Mutational analysis of an antibody Fv against cytochrome c2

The target was cytochrome c2 from Rubrivivax gelatinosus: ATPAELATKAGCAVCHQPTAKGLGPSYQEIAKKYKGQAGAPALMAERVRKGSVGIFGKLPMTPTPPARISDADLKLVIDWILKTP

The starting Fv, numbered sequentially along each chain, was: VH: QVQLVQSGAEVKKPGASVKVSCKASGYNISSYILNWMRQAPGQGLEWMGWIVNILGLKKYADKFQGRVTFTLDTSISTAYMELSRLRSDDTAVYYCARDDNDVDAAVYWGQGTLVTVSS VL: DVVMTQSPLSLPVTLGQPASISCRSSQSLETDYEGALLHWYLQKPGQSPQLLIYKASNRASGVPDRFSGSGSGTDFTLKISRVEAEDVGVYYCMQDEYPYSTFGQGTKLEIK

Here is the predicted structure of the unmutated complex.
């Protein structure tokens, strides 16, 4: 499955779209925030698993457990997001 | 076009509850943040909280926690704010207001609902 | 809770002259990415509030360019370069950071 399909299956598309801002930031906005940061993939994975608040707008990002997306598949999605132009 | 139309004015006694409705048109009420605010006569705006139904999330301001409940009936595109154990200082105009995703701020406001609490 | 303090609370101004309203927060209002979720609203007499400025410095759709916002951290300013009669009303700043939002007390702008 493509990274986009994995993200949709994990529920990311409820709040995130490639370029349009919805309830959460677009993948483009996320990529822009993390561009050039060493350790960004690990930090992003932690935020996906534990959730986050106060980084992008007023809504929390709720935790995404391994049952919804494996660690391996999450890495593919995160790497794909970071390459968003 | 997005519109929010609220229920009419209400008069209540202390200790009662009030349920204000906010009917949405022009968008899917479940998919956006909907805020509730109030404004006592001659006073400033006060944020009461928000609901975003598709995420199953609500937040209430601390002073209303335990007295306020936000709900939606998506079949009639209507949101509700219920405030219980009313006191005279709950007299206010109550507003619903929807955020716009592009700006991350409340852009679309209902016309307001006056709730008067008097003995 | 984050307390938002506006100054002045009453602002008489002569038509055509500039006006400036200050808003100070009790805590810094910056996110990692976009800075402050600090908004300005105008409530004209008898109307619901309308958004003027979002995220400190961005004009909302349809808002004249005589309105501008600036600031970061704890100090924010709304400016009107030339006050017109239609600008009469009460101006509110609002911080919109998770988990709670709060309004300033309001600044009543009047033509003197």
């Amino acid at each position: 499955a493509t990274p986009a399909e994995l993200a949709t299956k994990a529920g990311c598309a409820v709040c995130h779209q490639p370029t349009a801002k919805g309830l959460g930031p677009s993948y483009q906005e996320i990529a822009k925030k993390y561009k050039g940061q060493a350790g960004a993939p690990a930090l992003m994975a932690e935020r996906v698993r534990k959730g986050s608040v106060g980084i992008f707008g007023k809504l929390p990002m709720t935790p995404t457990p391994p049952a919804r997306i494996s660690d391996a598949d999450l890495k593919l999605v995160i790497d794909w997001i970071l390459k968003t132009p | 076009q997005v519109q929010l139309v609220q229920s009419g004015a209400e008069v209540k006694k202390p200790g009662a509850s009030v349920k204000v409705s906010c009917k949405a048109s022009g968008y899917n009420i479940s998919s956006y943040i909907l805020n509730w605010m109030r404004q006592a006569p001659g006073q400033g705006l006060e944020w009461m909280g928000w609901i975003v139904n598709i995420l199953g999330l609500k937040k209430y301001a601390d002073k209303f926690q335990g007295r306020v409940t936000f709900t939606l009936d998506t079949s009639i595109s209507t949101a509700y704010m219920e405030l219980s154990r009313l006191r005279s200082d709950d007299t206010a105009v109550y507003y619903c207001a929807r955020d716009d995703n592009d700006v991350d701020a409340a852009v679309y406001w209902g016309q307001g609902t006056l709730v008067t609490v008097s003995s | 809770d984050v307390v938002m303090t506006q100054s002045p609370l009453s602002l008489p101004v002569t038509l055509g002259q500039p006006a400036s309203i200050s808003c100070r927060s009790s805590q810094s209002l910056e996110t990692d990415y976009e800075g402050a979720l600090l908004h300005w609203y105008l409530q004209k007499p008898g109307q619901s509030p309308q958004l003027l400025i979002y995220k400190a410095s961005n004009r909302a759709s349809g808002v004249p360019d005589r309105f501008s916002g600036s600031g970061s951290g704890t100090d924010f300013t709304l400016k009107i370069s030339r006050v017109e009669a239609e600008d009469v009303g009460v101006y509110y700043c609002m911080q919109d950071e998770y988990p709670y939002s709060t309004f300033g007390q309001g600044t009543k702008l009047e033509i003197k």

Nothing was tested in an assay; all structures and effects on binding were model predictions.

The first variant, heavy N101S with light Y98W, was predicted to destabilize the complex. In the starting design, heavy Asn101 rested against target Gly22, and light Tyr98 against target Val53, Lys58 and Pro60. The variant could not be placed reliably on the target, so its contacts offered no explanation. The starting design remained the incumbent.

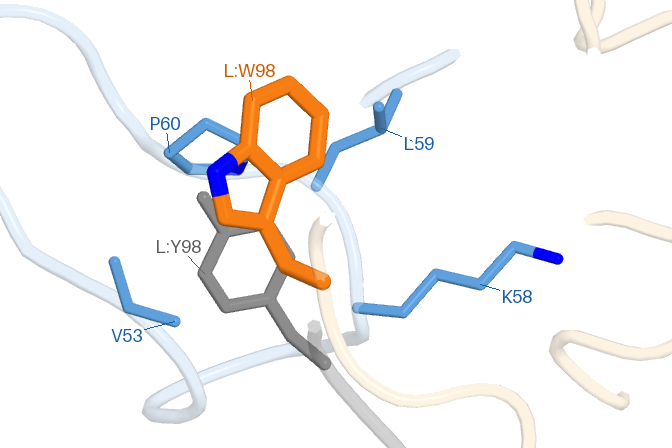
Light Y98W beside target Val53, Lys58 and Pro60, with the old side chain in gray, the new one in orange and target residues in blue. Here and below, any dashes link polar atoms that lie close in one sampled model; the text goes by what most predictions agree on, which may be fewer bonds.

Combining heavy N101Y with light Y33L, E34S and D96N left predicted affinity about the same, and the mutations were dropped. Heavy Tyr101 reached beyond target Gly22 to Lys21 and Leu23. Light Leu33 made a main-chain hydrogen bond with target Ile55, and light Ser34 bonded to the backbone of target Phe56. However, removing the two light-chain carboxylates cost salt bridges to target Lys21 and Lys58, which may have offset these gains.

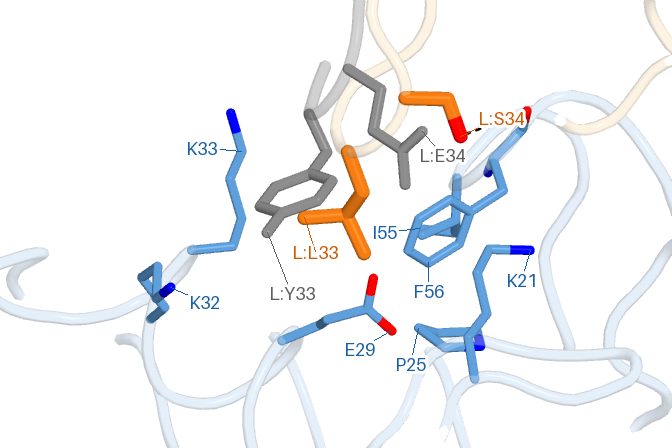
Light Y33L and E34S with target Lys21, Glu29, Lys33, Ile55 and Phe56.

Heavy D104W with light D32R, Y33Q and K55E had no clear effect on modelled stability and was not adopted. Heavy Trp104 exchanged a salt bridge to target Lys21 for broad packing that included Pro25 and Phe56. Light Arg32 gave up the bridge to target Arg47 and bonded to the backbone of Phe56 and Gly57, while light Gln33 bonded to that of target Lys32 and Lys33. Light Glu55 removed a positive charge near target Lys21. These exchanges apparently balanced.

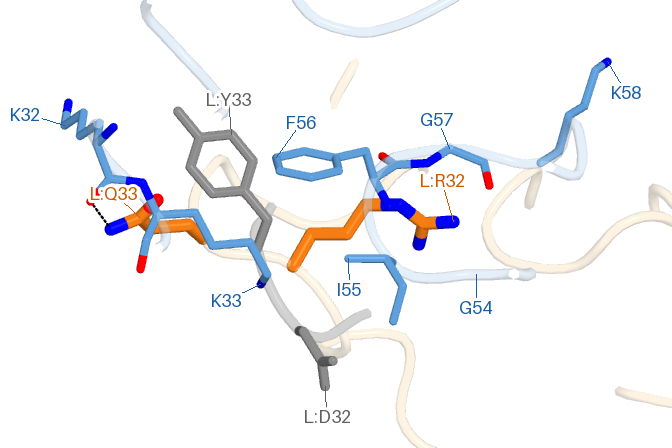
Light Y33Q and D32R with target Lys32, Lys33, Phe56 and Gly57.

A variant carrying heavy Y32T and light Y33M, E34W and D96Q was expected to reduce affinity. It removed the light Tyr33 ring, which had lain against target Glu29, Lys33 and Phe56, and the light-chain acids paired with target Lys21 and Lys58. No dependable binding geometry emerged to show what replaced these contacts, and the incumbent was kept.

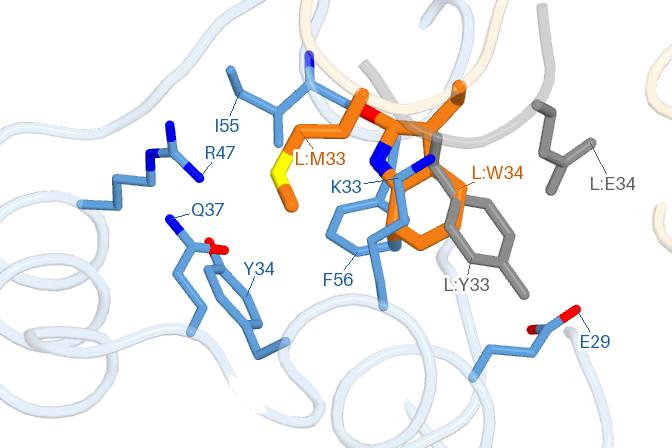
Light Y33M and E34W with target Glu29, Lys33, Tyr34 and Phe56.

With light Y33I and Y98E, predicted stability was essentially unchanged, and neither mutation was retained. Light Ile33 preserved the tyrosine's packing against target Glu29, Lys33 and Phe56 and added a main-chain bond to Ile55, suggesting that a ring was dispensable here. Light Glu98 only grazed target Val53 and Gly54, whereas the tyrosine had covered Val53, Lys58 and Pro60.

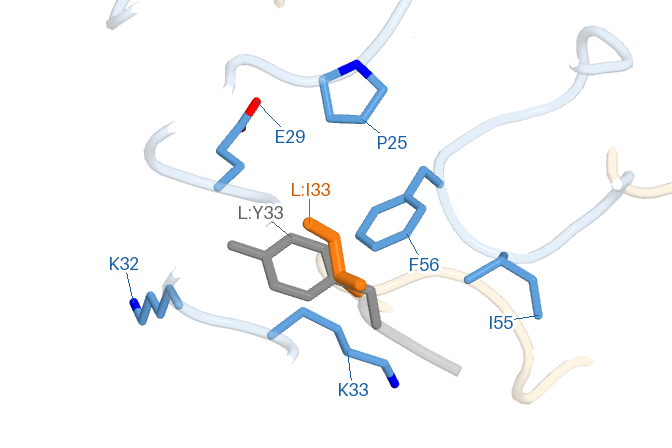
Light Y33I with target Glu29, Lys33, Ile55 and Phe56.

Heavy N35W and V52I, together with light D32E and D96E, were predicted to be roughly neutral and were set aside. The longer light Glu32 paired with target Lys33 instead of Arg47. Light Glu96 kept the salt bridge to target Lys58, and heavy Ile52 stayed against target Leu23. Heavy Trp35 lost the asparagine's hydrogen bond to target Lys58, but new contacts between heavy Asp104 and that lysine may have compensated.

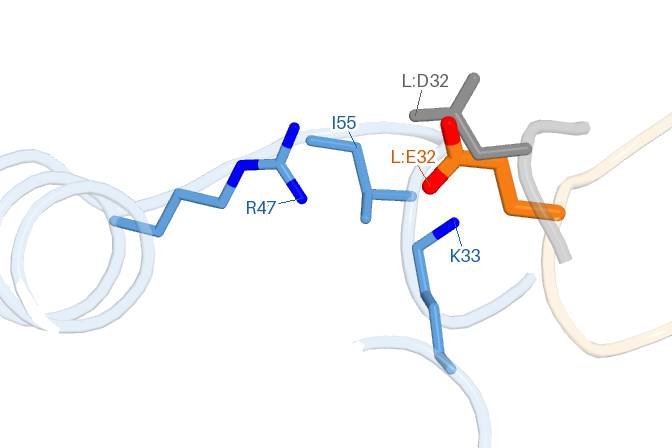
Light D32E with target Lys33, Arg47 and Ile55.

Heavy S31K with light D96T, E97A and Y98F was expected to enhance affinity, and this variant became the incumbent. In CDR-L3, light Thr96 still lay against target Lys58, without the former salt bridge, and light Phe98 made less contact than the tyrosine had. Heavy Lys31 and light Ala97 only brushed the target. Gains appeared elsewhere: heavy Trp50 met target Lys58, heavy Leu55 met target Leu59, and light Thr31 met target Ile55. Because heavy Asp99 already paired with target Lys58, a second carboxylate may not have repaid the cost of shedding its water, although no mutation was tested alone.

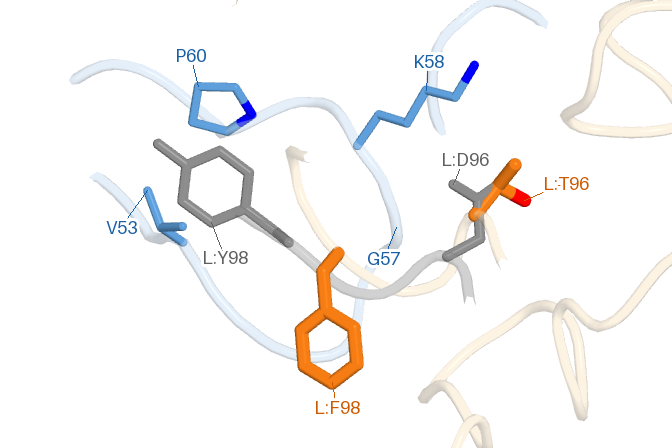
Light Y98F and D96T with target Val53, Gly57, Lys58 and Pro60.

Adding heavy N101Y and light E34G and P99E made little difference to predicted affinity, so the incumbent stood. Heavy Tyr101 gained contact with target Leu23. Light Gly34 removed an acid from the vicinity of target Glu29 but surrendered packing against Lys21, and light Glu99 remained peripheral. The hydrogen bond from heavy Asn35 to target Lys58 also disappeared, possibly cancelling any benefit.

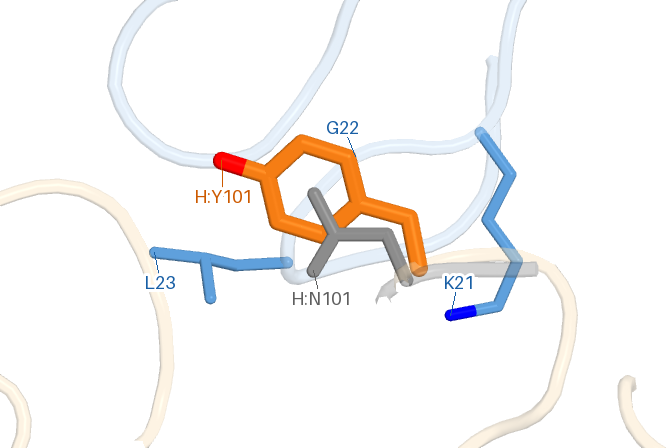
Heavy N101Y with target Lys21, Gly22 and Leu23.

The light mutations T31V, Y33L, T96E and A97N were predicted to destabilize the complex and were discarded. Light Val31 contacted target Gly54 instead of Ile55, and light Asn97 skimmed the same glycine. Light Leu33 gained target Tyr34 and Ile55 but left Pro25, Glu29 and Ile30, while light Glu96 restored a salt bridge to target Lys58. Meanwhile, the heavy chain lost contacts at target Val14, Lys21 and Leu59, suggesting that the light chain's new fit came at its expense.

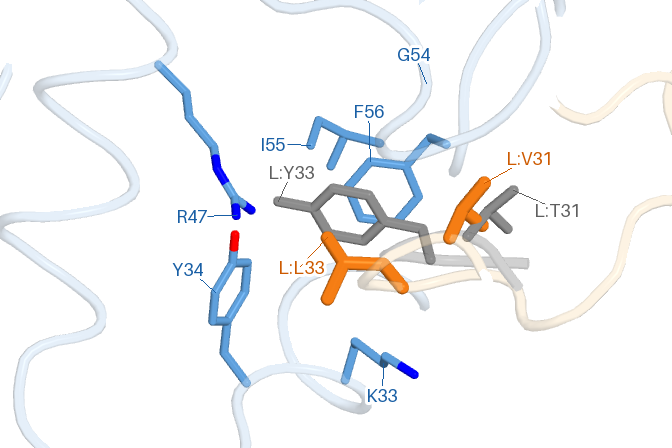
Light Y33L and T31V with target Lys33, Tyr34, Gly54 and Ile55, the old binder superposed on the new pose.

Light D32E and Y33L together were predicted to stabilize the complex, and both were carried forward. Light Asp32 had lain against target Lys33, Ile55 and Phe56; the glutamate, one methylene longer, formed a salt bridge with target Arg47 and a hydrogen bond with Tyr34. Light Leu33 kept contact with target Pro25 and Lys33, traded Glu29, Ile30 and Phe56 for Tyr34 and Ile55, and bonded to the Ile55 main chain. Each mutation had appeared earlier without a net gain, so the benefit probably depended on their pairing or on the surrounding sequence.

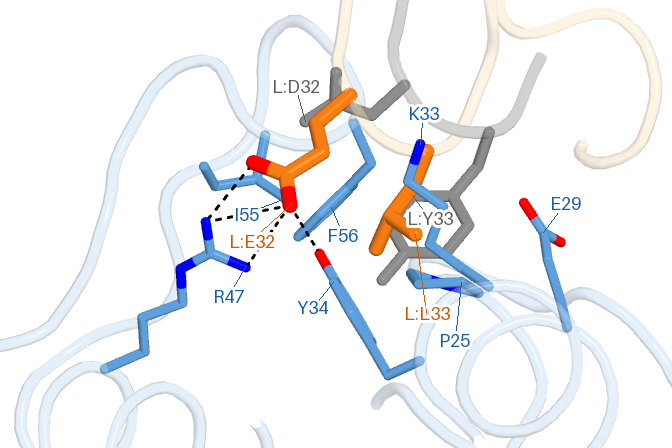
Light Y33L and D32E with target Pro25, Lys33, Tyr34, Arg47 and Ile55.

For heavy N101Y with light P99E, expected affinity was comparable to that of the incumbent, which was retained. Heavy Tyr101 again spread onto target Lys21 and Leu23, and light Glu99 reached target Val53. Against this, heavy Asn35 and Trp50 lost their contacts with target Lys58, so contact seemed to have been redistributed rather than improved.

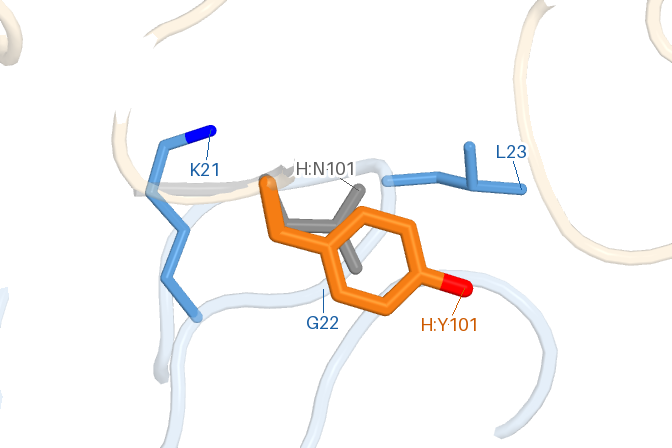
Heavy N101Y beside the target loop residues Lys21, Gly22 and Leu23.

Light E34G, A36T and P99E were expected to enhance affinity and produced a new incumbent. Light Glu34 had touched target Lys21 and Phe56 but sat near Glu29, and glycine plausibly relieved that repulsion. Light Leu33 also gained contact with target Ile30. Light Thr36, like the alanine before it, made no persistent contact, and light Glu99 made only glancing ones, so the contacts revealed no role for either. Light E34G and P99E had earlier been part of a neutral variant, leaving the source of the gain unresolved.

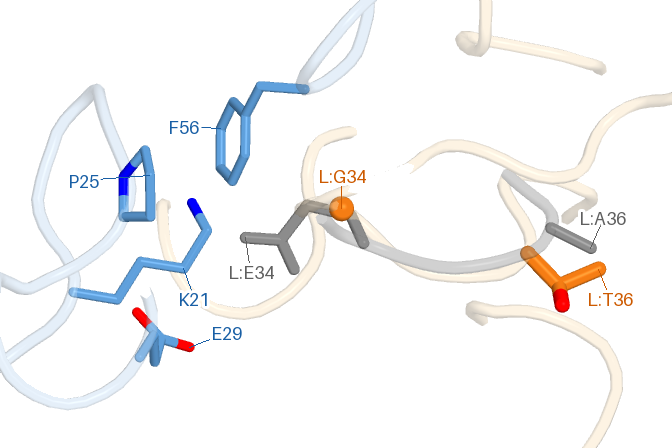
Light E34G and A36T with target Lys21, Pro25, Glu29 and Phe56.

Light T31S with T96D was expected to reduce affinity slightly and was not kept. Lacking threonine's methyl group, light Ser31 only grazed target Phe56. Light Asp96 recovered the salt bridge to target Lys58, but light Leu33 lost target Pro25 and Ile30. Target Lys21 also lost its hydrogen bond with heavy Asn101 and lay near the like charge of light Lys55. The added ion pair apparently did not cover these costs.

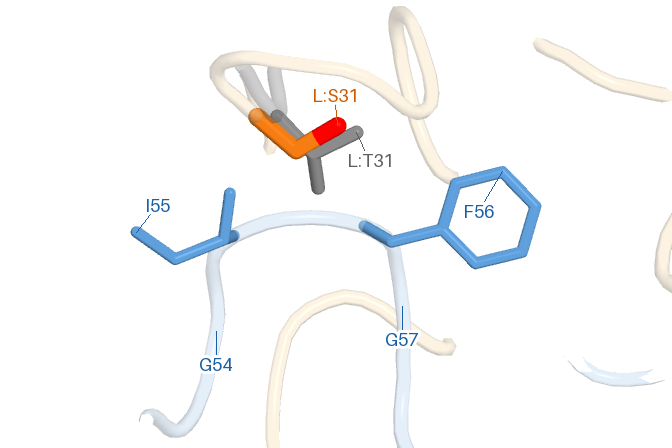
Light T31S with target Gly54, Ile55, Phe56 and Gly57.

Heavy S30G and D102E, combined with the light reversions T96D and E99P, were predicted to destabilize the complex, leaving the incumbent in place. Neither heavy position engaged the target appreciably, before or after. Light Asp96 paired with target Lys58 and light Pro99 met target Val53, but the same changes around target Lys21 recurred, and packing against Val14 and Pro25 was lost. The recurrence hinted that an acid at light position 96 shifted the wider interface.

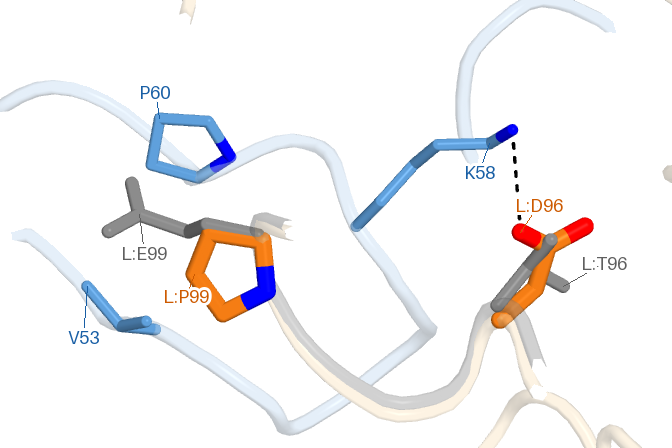
Light T96D and E99P with target Val53, Lys58 and Pro60.

Introducing heavy Y32M, V52Y and D102Y with light T96W was expected to reduce affinity sharply, and the variant was rejected. Heavy Tyr32 and Asp102 had been marginal contacts, whereas the compact heavy Val52 and light Thr96 had sat directly against target Leu23 and Lys58, respectively. Large rings may have crowded those sites, but no trustworthy model of the complex was available to confirm this.

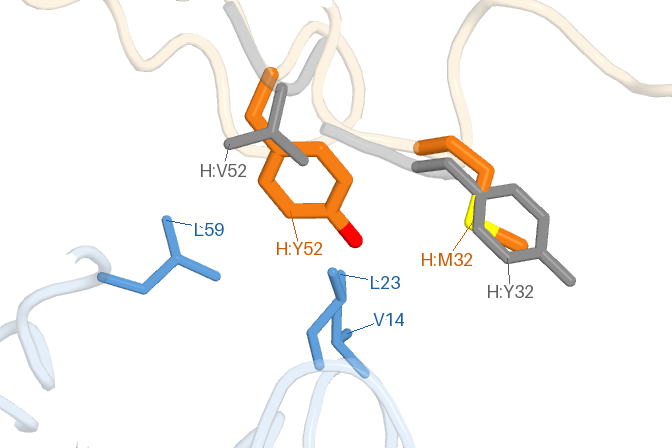
Heavy V52Y and Y32M with target Val14, Leu23 and Leu59.

Light T31W and F98D were predicted to destabilize the complex severely and were not adopted. Light Trp31 extended the threonine's contact with target Phe56 to Gly54 and Gly57, while light Asp98, like the phenylalanine, scarcely reached the target. Across the interface, heavy Leu55 lost target Cys15 and Leu23, and heavy Leu57 lost target Pro60. Other heavy residues took up some of this packing, but the bulky indole or the new charge may have displaced CDR-H2 from its hydrophobic seat.

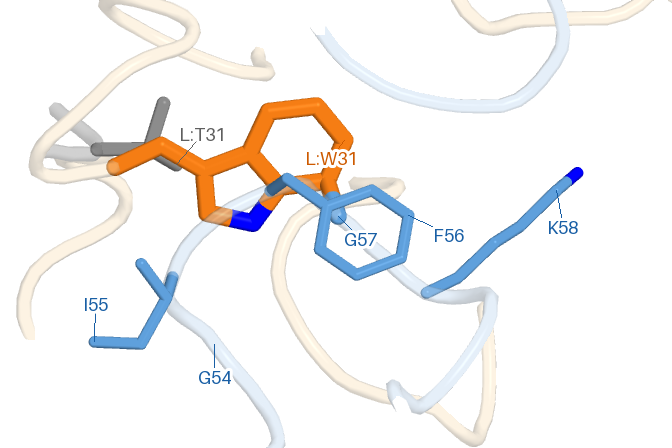
Light T31W with target Gly54, Phe56 and Gly57.

The best design overall carried heavy S31K and light D32E, Y33L, E34G, A36T, D96T, E97A, Y98F and P99E. Together these were expected to enhance affinity greatly over the start, although the interface was modelled with only moderate confidence. Its sequence was: VH: QVQLVQSGAEVKKPGASVKVSCKASGYNISKYILNWMRQAPGQGLEWMGWIVNILGLKKYADKFQGRVTFTLDTSISTAYMELSRLRSDDTAVYYCARDDNDVDAAVYWGQGTLVTVSS VL: DVVMTQSPLSLPVTLGQPASISCRSSQSLETELGGTLLHWYLQKPGQSPQLLIYKASNRASGVPDRFSGSGSGTDFTLKISRVEAEDVGVYYCMQTAFEYSTFGQGTKLEIK

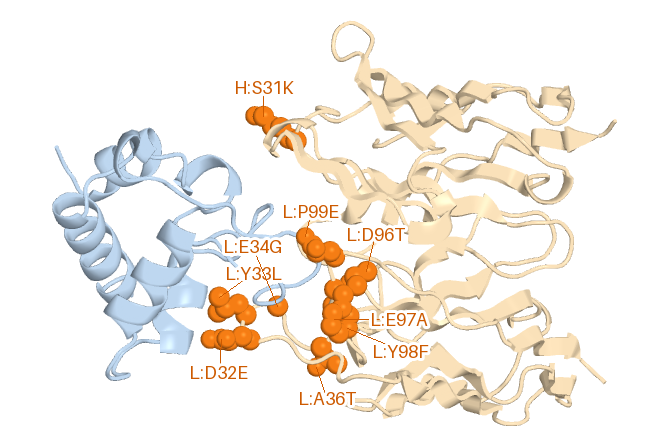
The whole final complex, with the target in pale blue, the binder in pale orange and side chains that differ from the start as orange spheres.

Taken together, the predictions favored a binder that surrounded target Lys58 with an acid at heavy Asp99, a hydrogen-bonding amide at heavy Asn35, and packing from heavy Ile33, heavy Trp50 and a small, neutral light Thr96. Aliphatic side chains at heavy positions 52, 54, 55 and 57 covered target Val14, Cys15, Leu23 and Pro60, while heavy Asp104 and Asn101 held target Lys21. Several of these heavy positions were never varied, so their roles rested on modelled contacts alone. In CDR-L1, the preferred combination was light Thr31 against target Phe56, light Glu32 reaching target Arg47 and Tyr34, light Leu33 among target Pro25, Ile30, Ile55 and Phe56, and light Gly34 in place of an acid near target Glu29.

The predictions disfavored variants that returned an acid to light position 96, placed large aromatics at heavy 52 or light 31, 34 or 96, or put tryptophan or aspartate at light 98, though each was seen only alongside other mutations. Added salt bridges or larger side chains generally brought no predicted gain when heavy-chain contacts with target Lys21, Lys58 or the hydrophobic patch were lost in exchange.